Minibinder design against HypA

The target was the hydrogenase maturation nickel metallochaperone HypA from a Euryarchaeota archaeon.

Target sequence: MYKIATEEMAVVAIRNVFAKHRTIASQRLLKSLVDKEMEEGGEPYKIAEKRLRFLTLDNGIATVLIEYRESETKRAISMCPVCGARLKRARNMTVFGGTVTLGYNCPSCGYNTGARRRVPVKYTFIRRK

Starting binder sequence: SEEMAANKILLKIFMGKRKRSIKSVLKDVVKKYRDELKDKEIREIIKERLGKYSLKDMKEFEEAIKNL

Here is the predicted structure of the unmutated complex.
């Protein structure tokens, strides 16, 4: 039987993992290590991968290198799929005097939609100094 | 390292307070980790990270360690 980790517990477990590992090459591996860290505390706590990523990035514990694939769909998004922060519109002036939207970027984690909506497919986490 | 020691202690605190009062948990933690808690850097890390989530817990920690 598994219990849902509290934020404070999860953040400490994430810090313990990055005390032991400078680089973690996947979100799945990070989750495995963090869940194990909490289990060693005496109770079988778990954390969902998305919440884990958000807590890791939002608390400044690690930075992320994002690998992408191109999306077939050009749908507008307002929230960063990597860290949950609000995206900012990237604009430029046209030769005709107006503006054009080049894409959206996340000022917090560095996600960028590109010209088409790019989809994150792999996260590599690197411990912040 | 001091951060590793602080995080080990913090995990025990956060796990323990799920079942027991903060005062009871801290009493046991101070007894078990007395030597580590004499290190000022370890104490400051624990205080900072407790205070992020609970000013009350941070103040209880300060009280529990004041005579170390």
């Amino acid at each position: 039987m598994y219990k849902i980790a509290t934020e404070e517990m999860a953040v400490v477990a994430i810090r313990n993992v990055f005390a032991k590992h400078r680089t973690i090459a996947s979100q799945r591996l990070l989750k495995s290590l963090v869940d194990k860290e909490m289990e060693e505390g005496g109770e079988p706590y778990k954390i969902a991968e998305k919440r884990l990523r958000f807590l890791t990035l939002d608390n400044g514990i690690a930075t992320v290198l994002i690998e992408y694939r191109e999306s077939e769909t050009k749908r507008a998004i307002s929230m960063c799929p990597v860290c949950g922060a609000r995206l900012k519109r990237a604009r430029n002036m046209t030769v005709f005097g107006g503006t054009v939207t080049l894409g959206y970027n996340c000022p917090s984690c560095g996600y960028n939609t590109g010209a088409r909506r790019r989809v994150p497919v792999k996260y590599t986490f690197i411990r912040r100094k | 390292s001091e951060e590793m020691a602080a995080n080990k202690i913090l995990l025990k605190i956060f796990m323990g307070k799920r079942k027991r009062s903060i005062k009871s948990v801290l009493k046991d933690v101070v007894k078990k980790y007395r030597d580590e808690l004499k290190d000022k850097e370890i104490r400051e890390i624990i205080k900072e990270r407790l205070g992020k989530y609970s000013l009350k817990d941070m103040k209880e920690f300060e009280e529990a360690i004041k005579n170390l």

All structures and effects on binding described here were computed, and none was measured.

The first candidate made the edit L10R in the binder's first helix, where Leu10 rested against target Val12. It scored below the parent, the starting design, and the model could not place it reliably on the target. A charged side chain was probably a poor partner for the nonpolar valine.

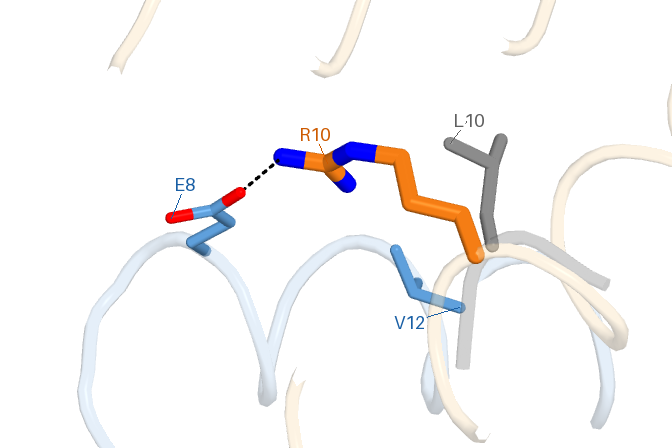
L10R beside target Glu8 and Val12, with the old side chain in gray, the new one in orange and target residues in blue. The close-ups each come from a single predicted structure, whose polar contacts are dashed; the discussion ignores those that don't recur across predictions.

The next candidate combined D39S and R49H. Binder Asp39 lay in a loop without lasting target contact, while Arg49, in the third helix, pressed against the like-charged Arg15 of the target. The pair was predicted to impair binding, and the binding mode was uncertain. Removing a repulsion might have been expected to help, so the contacts did not explain this result.

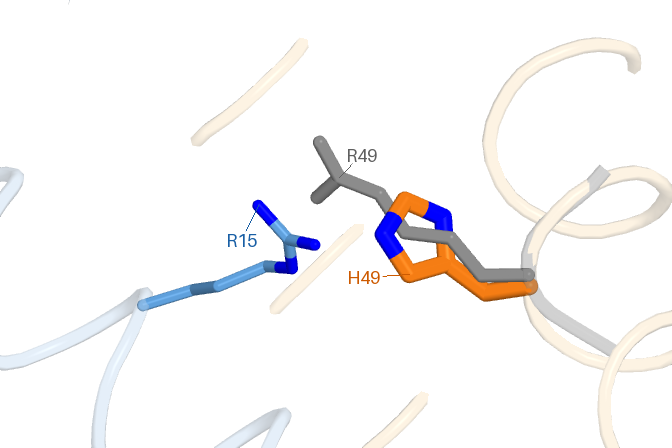
R49H and target Arg15.

M15P and K19P changed two first-helix residues: Met15, which touched target Met9 and Tyr45, and Lys19, which formed a salt bridge with target Glu43. By the model, this candidate was less likely to bind, and it had no dependable placement. Proline lacks a backbone amide hydrogen, so the edits may have distorted the helix as well as removing those contacts.

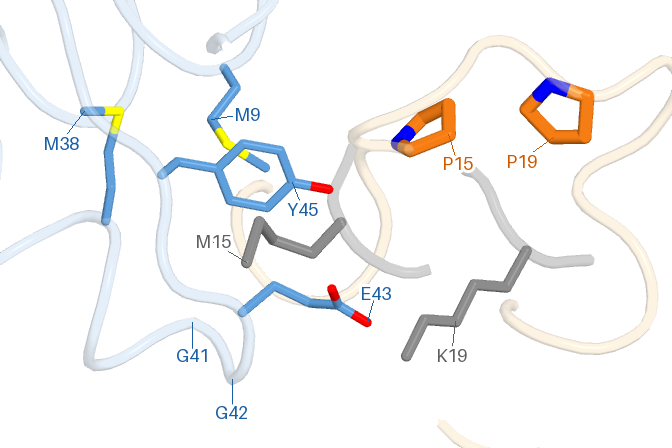
M15P and K19P near target Met9, Met38, Glu43 and Tyr45.

Another candidate paired M4R with Y53F. Binder Met4 lay against target Ala19, and Tyr53, in the third helix, against target Glu7 and Glu8. It scored below the parent, with its position unresolved. Either a charge beside the alanine or the loss of a hydroxyl near the glutamates could have been responsible.

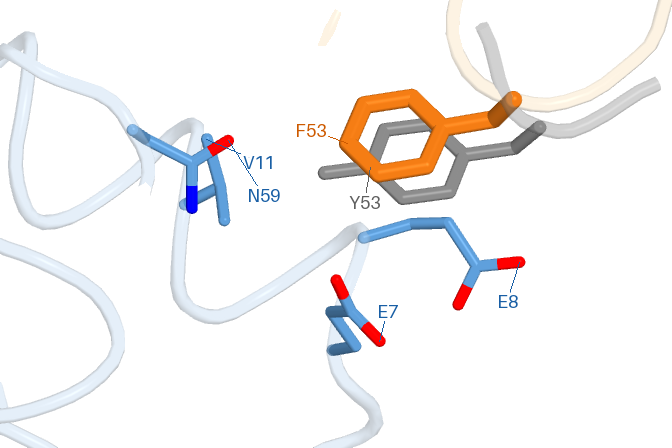
Y53F with target Glu7, Glu8, Val11 and Asn59.

M15E, on its own, replaced the binder methionine that contacted target Met9 and Tyr45. The edit was predicted to impair binding, and no trustworthy complex emerged. The neighboring target loop carried Glu39, Glu40 and Glu43, which would plausibly repel another carboxylate.

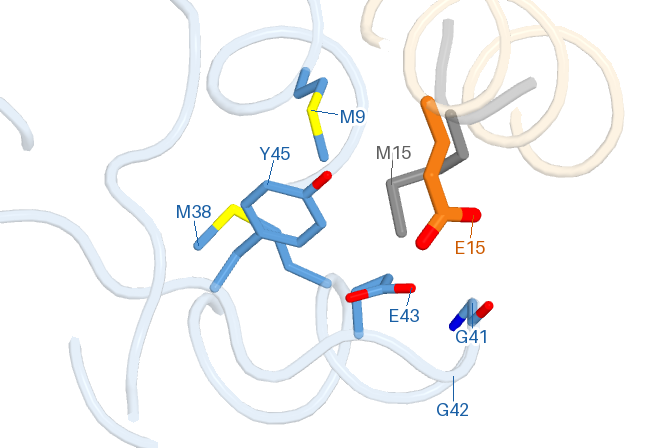
M15E near target Met9, Met38, Glu43 and Tyr45.

F14Y, M15K and R49H were then tried together. In the parent, Phe14 touched target Glu8 and Val12, Met15 touched target Met9 and Tyr45, and Arg49 sat against target Arg15. This candidate scored far above the parent and took its place, with all three edits carried forward.

Tyr14 kept the contacts of the phenylalanine and added target Met9. Lys15 stayed against target Tyr45 and formed hydrogen bonds to the backbone of target Met38 and Glu40. His49 hydrogen-bonded to the backbone of target Glu8 and nestled against Val11 and Val12. Elsewhere, binder Met4 reached target Lys20 and binder Asn7 reached target Val12 and Asn16, while binder Arg18 lost target Thr6. The gain probably reflected better charge matching and the new backbone hydrogen bonds, but no single edit could be credited, especially since R49H had already appeared in a lower-scoring pair.

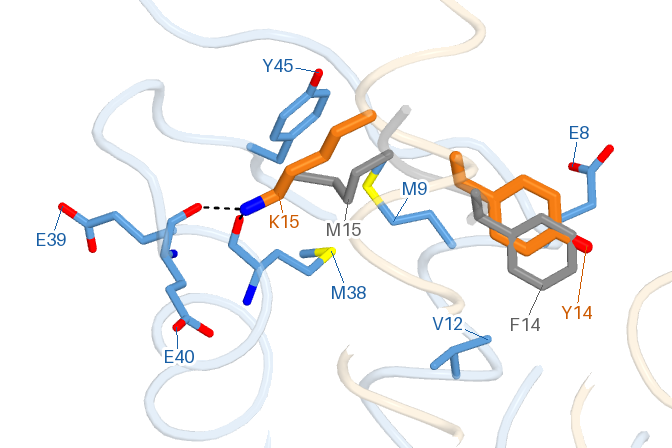
M15K and F14Y among target Glu8, Met9, Val12, Met38, Glu40 and Tyr45.

Y14F and H49K altered the binder tyrosine lying over target Glu8, Met9 and Val12, and the histidine bonded to the Glu8 backbone. The candidate was much less likely to bind, by the model, which found no convincing arrangement for it. Lysine may have restored the repulsion with target Arg15, although the missing tyrosine hydroxyl could also have mattered.

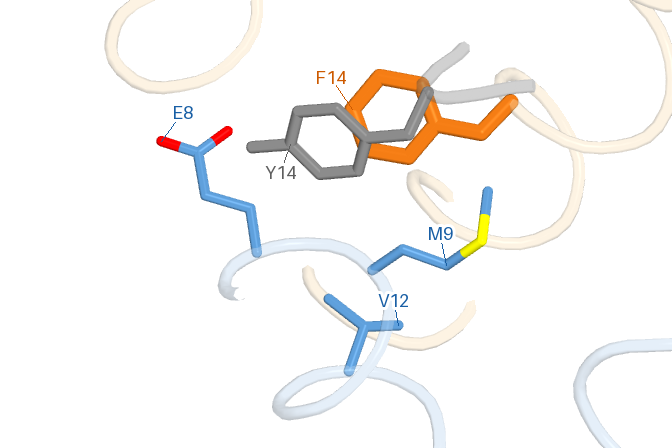
Y14F beside target Glu8, Met9 and Val12.

H49L changed only the histidine, which had combined that backbone hydrogen bond with contacts to target Val11 and Val12. It scored far below the parent. Leu49 made no persistent contact with the target, and binder Leu11 also lost its hold on target Val12. Nonpolar bulk alone appeared insufficient here, perhaps because leucine has neither the flat ring nor the hydrogen-bonding ability of histidine.

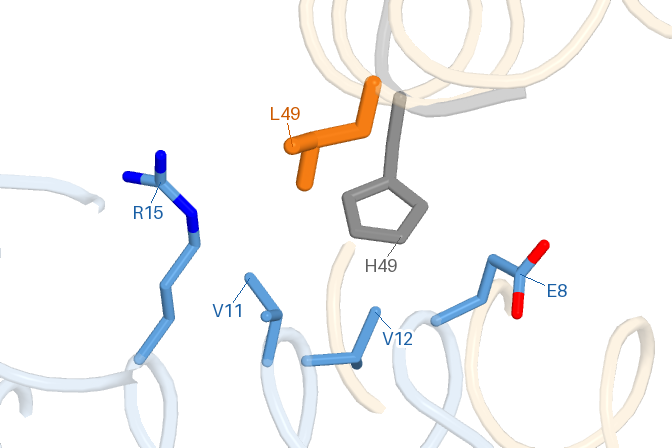
H49L with target Glu8, Val11, Val12 and Arg15.

The following candidate carried L10F, K15I and K19R. Binder Leu10 touched target Val12, Lys15 bonded to the backbone of target Met38 and Glu40, and Lys19 by now only grazed target Glu43. Together the edits were predicted to impair binding severely, leaving the docking uncertain. Isoleucine could not supply the lysine's hydrogen bonds, and phenylalanine may have crowded the valine, but their effects were not separated.

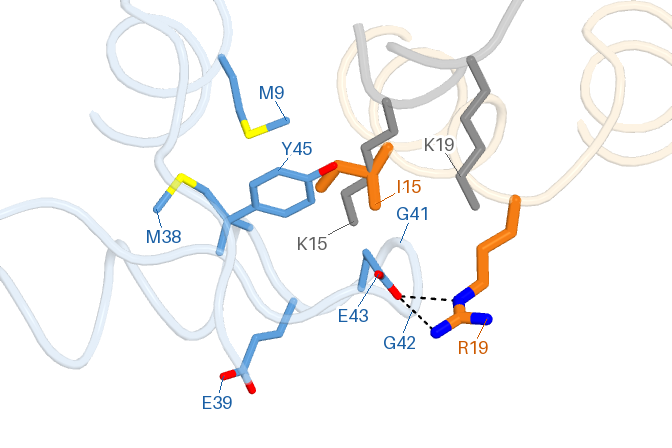
K15I and K19R near target Met9, Met38, Glu39, Glu43 and Tyr45.

L11R, Y14Q and K52Y came next. Binder Leu11 and Tyr14 both covered target Val12, and Lys52 hydrogen-bonded to target Asn59 while lying close to the like-charged target Arg15. The score fell far below the parent's, and the complex was poorly defined. Any relief of repulsion at position 52 may have been outweighed by the lost hydrogen bond or by the more polar side chains around the valine.

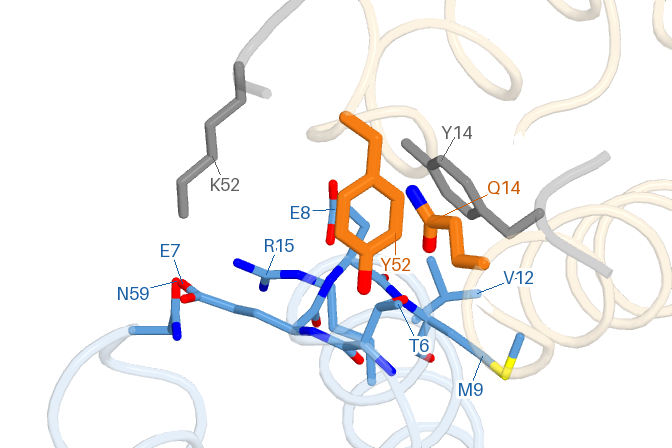
K52Y and Y14Q, overlaid on the parent's pose, with target Glu8, Met9, Val12, Arg15 and Asn59.

K8R and Y53L changed a binder lysine with no regular target contact and the tyrosine resting on target Glu7 and Glu8. By the model, binding became much less likely, and no reliable pose was found. The loss of the tyrosine's ring and hydroxyl was the more obvious suspect, although that edit was not tested alone.

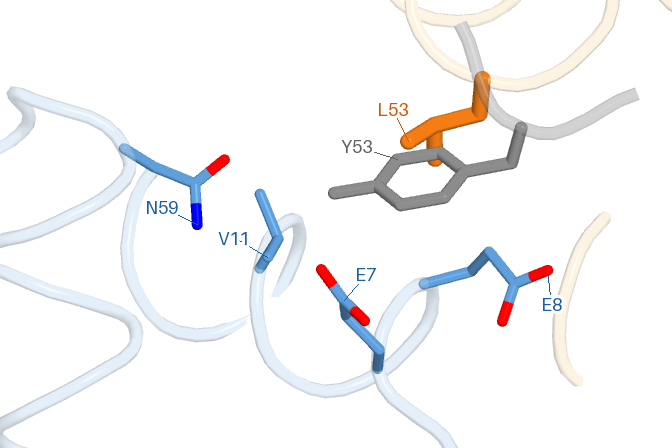
Y53L with target Glu7, Glu8, Val11 and Asn59.

A further candidate joined M4H, L10K and K19R. In the parent, Met4 leaned on target Lys20, Leu10 on target Val12, and Lys19 only lightly on target Glu43. It scored far below the parent and could not be positioned with confidence. As with L10R, a charge beside the valine was a plausible cause, though the other edits may have contributed.

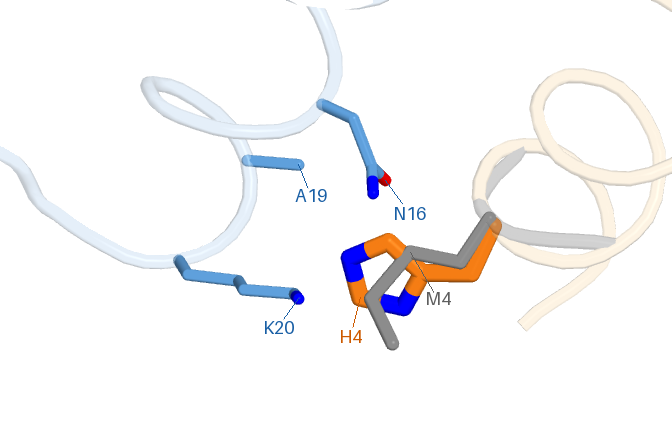
M4H, overlaid on the parent's pose, near target Asn16, Ala19 and Lys20.

Y14G, K15I and K52P replaced the binder's ring over target Glu8, Met9 and Val12, its hydrogen-bond donor to the backbone of target Met38 and Glu40, and its link to target Asn59. The model predicted a large impairment of binding and gave no credible placement. Besides removing those interactions, the edits put glycine and proline into helices, which both residues tend to destabilize.

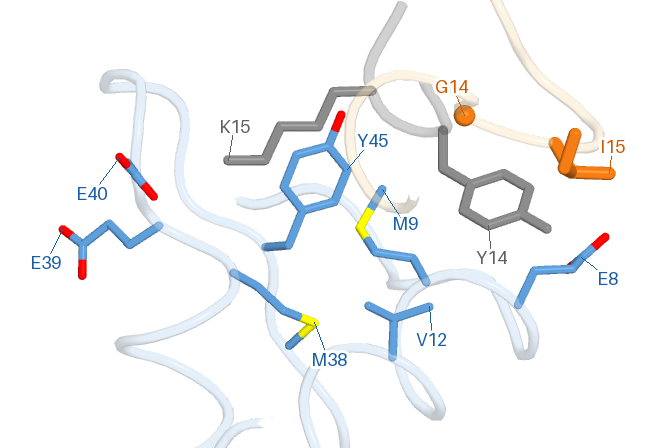
K15I and Y14G, overlaid on the parent's pose, with target Glu8, Met9, Val12, Met38, Glu40 and Tyr45.

E3P, M4F and L10Y all fell in the first half of the binder's first helix. Glu3 brushed target Ala19, Met4 contacted target Lys20, and Leu10 contacted target Val12. This candidate was far less likely to bind, by the model, and its orientation remained unsettled. The aromatic rings may have fitted poorly where slimmer, more flexible side chains had been, and the proline's contribution was unknown.

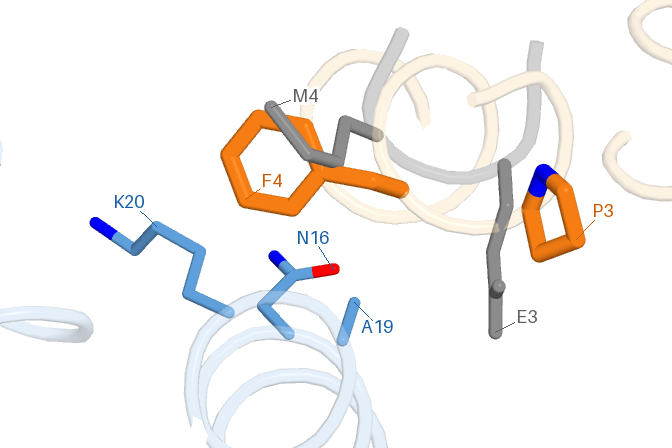
M4F and E3P near target Asn16, Ala19 and Lys20.

R18F was combined with D39S. Binder Arg18 lay against target Tyr45 and the like-charged target Lys3, while Asp39 still had no stable contact. The candidate scored above the parent, and both edits were kept. Phe18 retained target Lys3 and Tyr45 and added Met9, whereas Ser39 did not engage the target. Exchanging a repelled charge for a ring suited to this partly nonpolar patch was the likelier explanation, though an indirect effect of the serine could not be excluded.

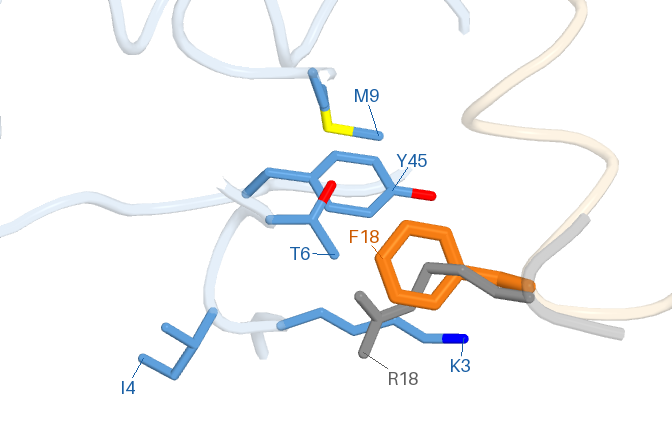
R18F among target Lys3, Ile4, Thr6, Met9 and Tyr45.

K15R alone changed the binder lysine that touched target Tyr45 and bonded to the backbone of target Met38 and Glu40. It was predicted to improve binding, and the candidate became the parent. The new arginine hydrogen-bonded to the backbone of target Glu37 and Met38, lay against Glu40 and Tyr45, and formed a salt bridge with Glu40. Its broad guanidinium group probably allowed it to engage backbone carbonyls and a carboxylate at once.

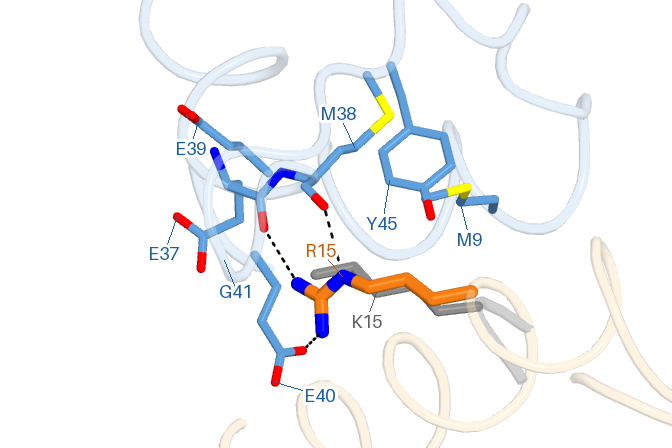
K15R with target Met9, Glu37, Met38, Glu40 and Tyr45.

N7E, L11F and F18I were applied to that parent. Binder Asn7 touched target Val12 and hydrogen-bonded to Asn16, Leu11 touched target Val12, and Phe18 lay across target Lys3, Met9 and Tyr45. The candidate scored far below the parent, with no well-defined binding mode. A disrupted hydrogen bond, crowding at the valine and the loss of the ring at position 18 were all possible causes.

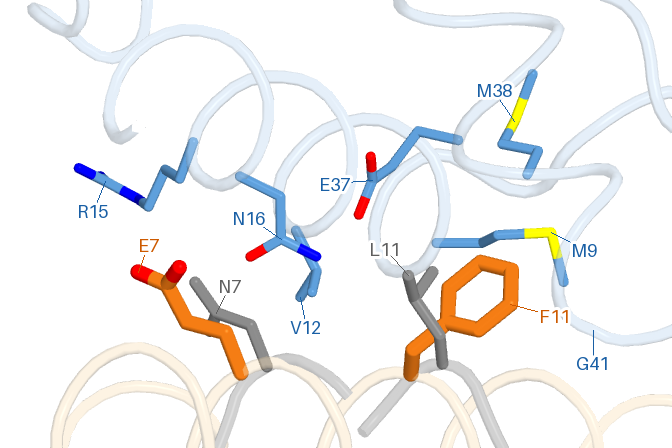
L11F and N7E near target Met9, Val12, Arg15, Asn16 and Met38.

The best design overall was the candidate that introduced K15R. It differed from the start by F14Y, M15R, R18F, D39S and R49H, scored far above it, and had a confidently predicted interface.

Final binder sequence: SEEMAANKILLKIYRGKFKRSIKSVLKDVVKKYRDELKSKEIREIIKEHLGKYSLKDMKEFEEAIKNL

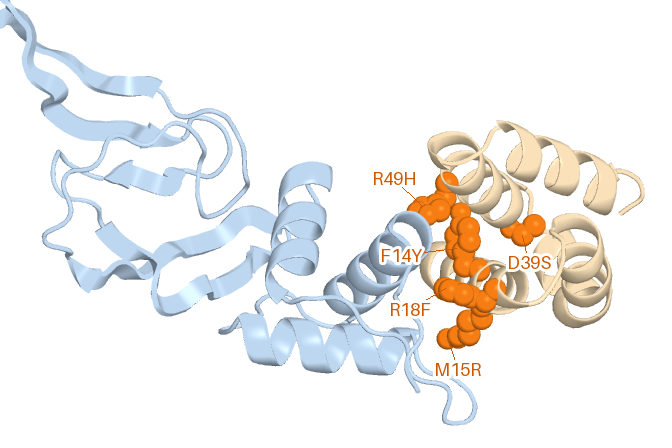
The whole final complex, with the target in pale blue, the binder in pale orange and side chains that differ from the start as orange spheres.

Overall, the predictions favored close cover of target Val12 by binder Leu10, Leu11 and Tyr14, with Asn7 alongside bonding to target Asn16. At binder position 49 they favored histidine, which touched the target valines and hydrogen-bonded to the Glu8 backbone. At position 15 they favored a positively charged donor facing the target's acidic stretch, with arginine ahead of lysine. Binder Lys12 and Lys19 added salt bridges to target Glu40 and Glu43. Phenylalanine at position 18 appeared to suit target Lys3, Met9 and Tyr45. Binder Met4 against target Ala19 and Lys20, Lys52 bonded to target Asn59, and Tyr53 against target Glu7 and Glu8 completed the interface.

The clearest things to avoid, each predicted from a single edit, were arginine at binder position 10, glutamate at 15 and leucine at 49. Combined edits argued more tentatively against charges or larger rings at 10 and 11, long positive side chains at 49, replacing the tyrosines at 14 and 53, and proline or glycine in the contacting helices.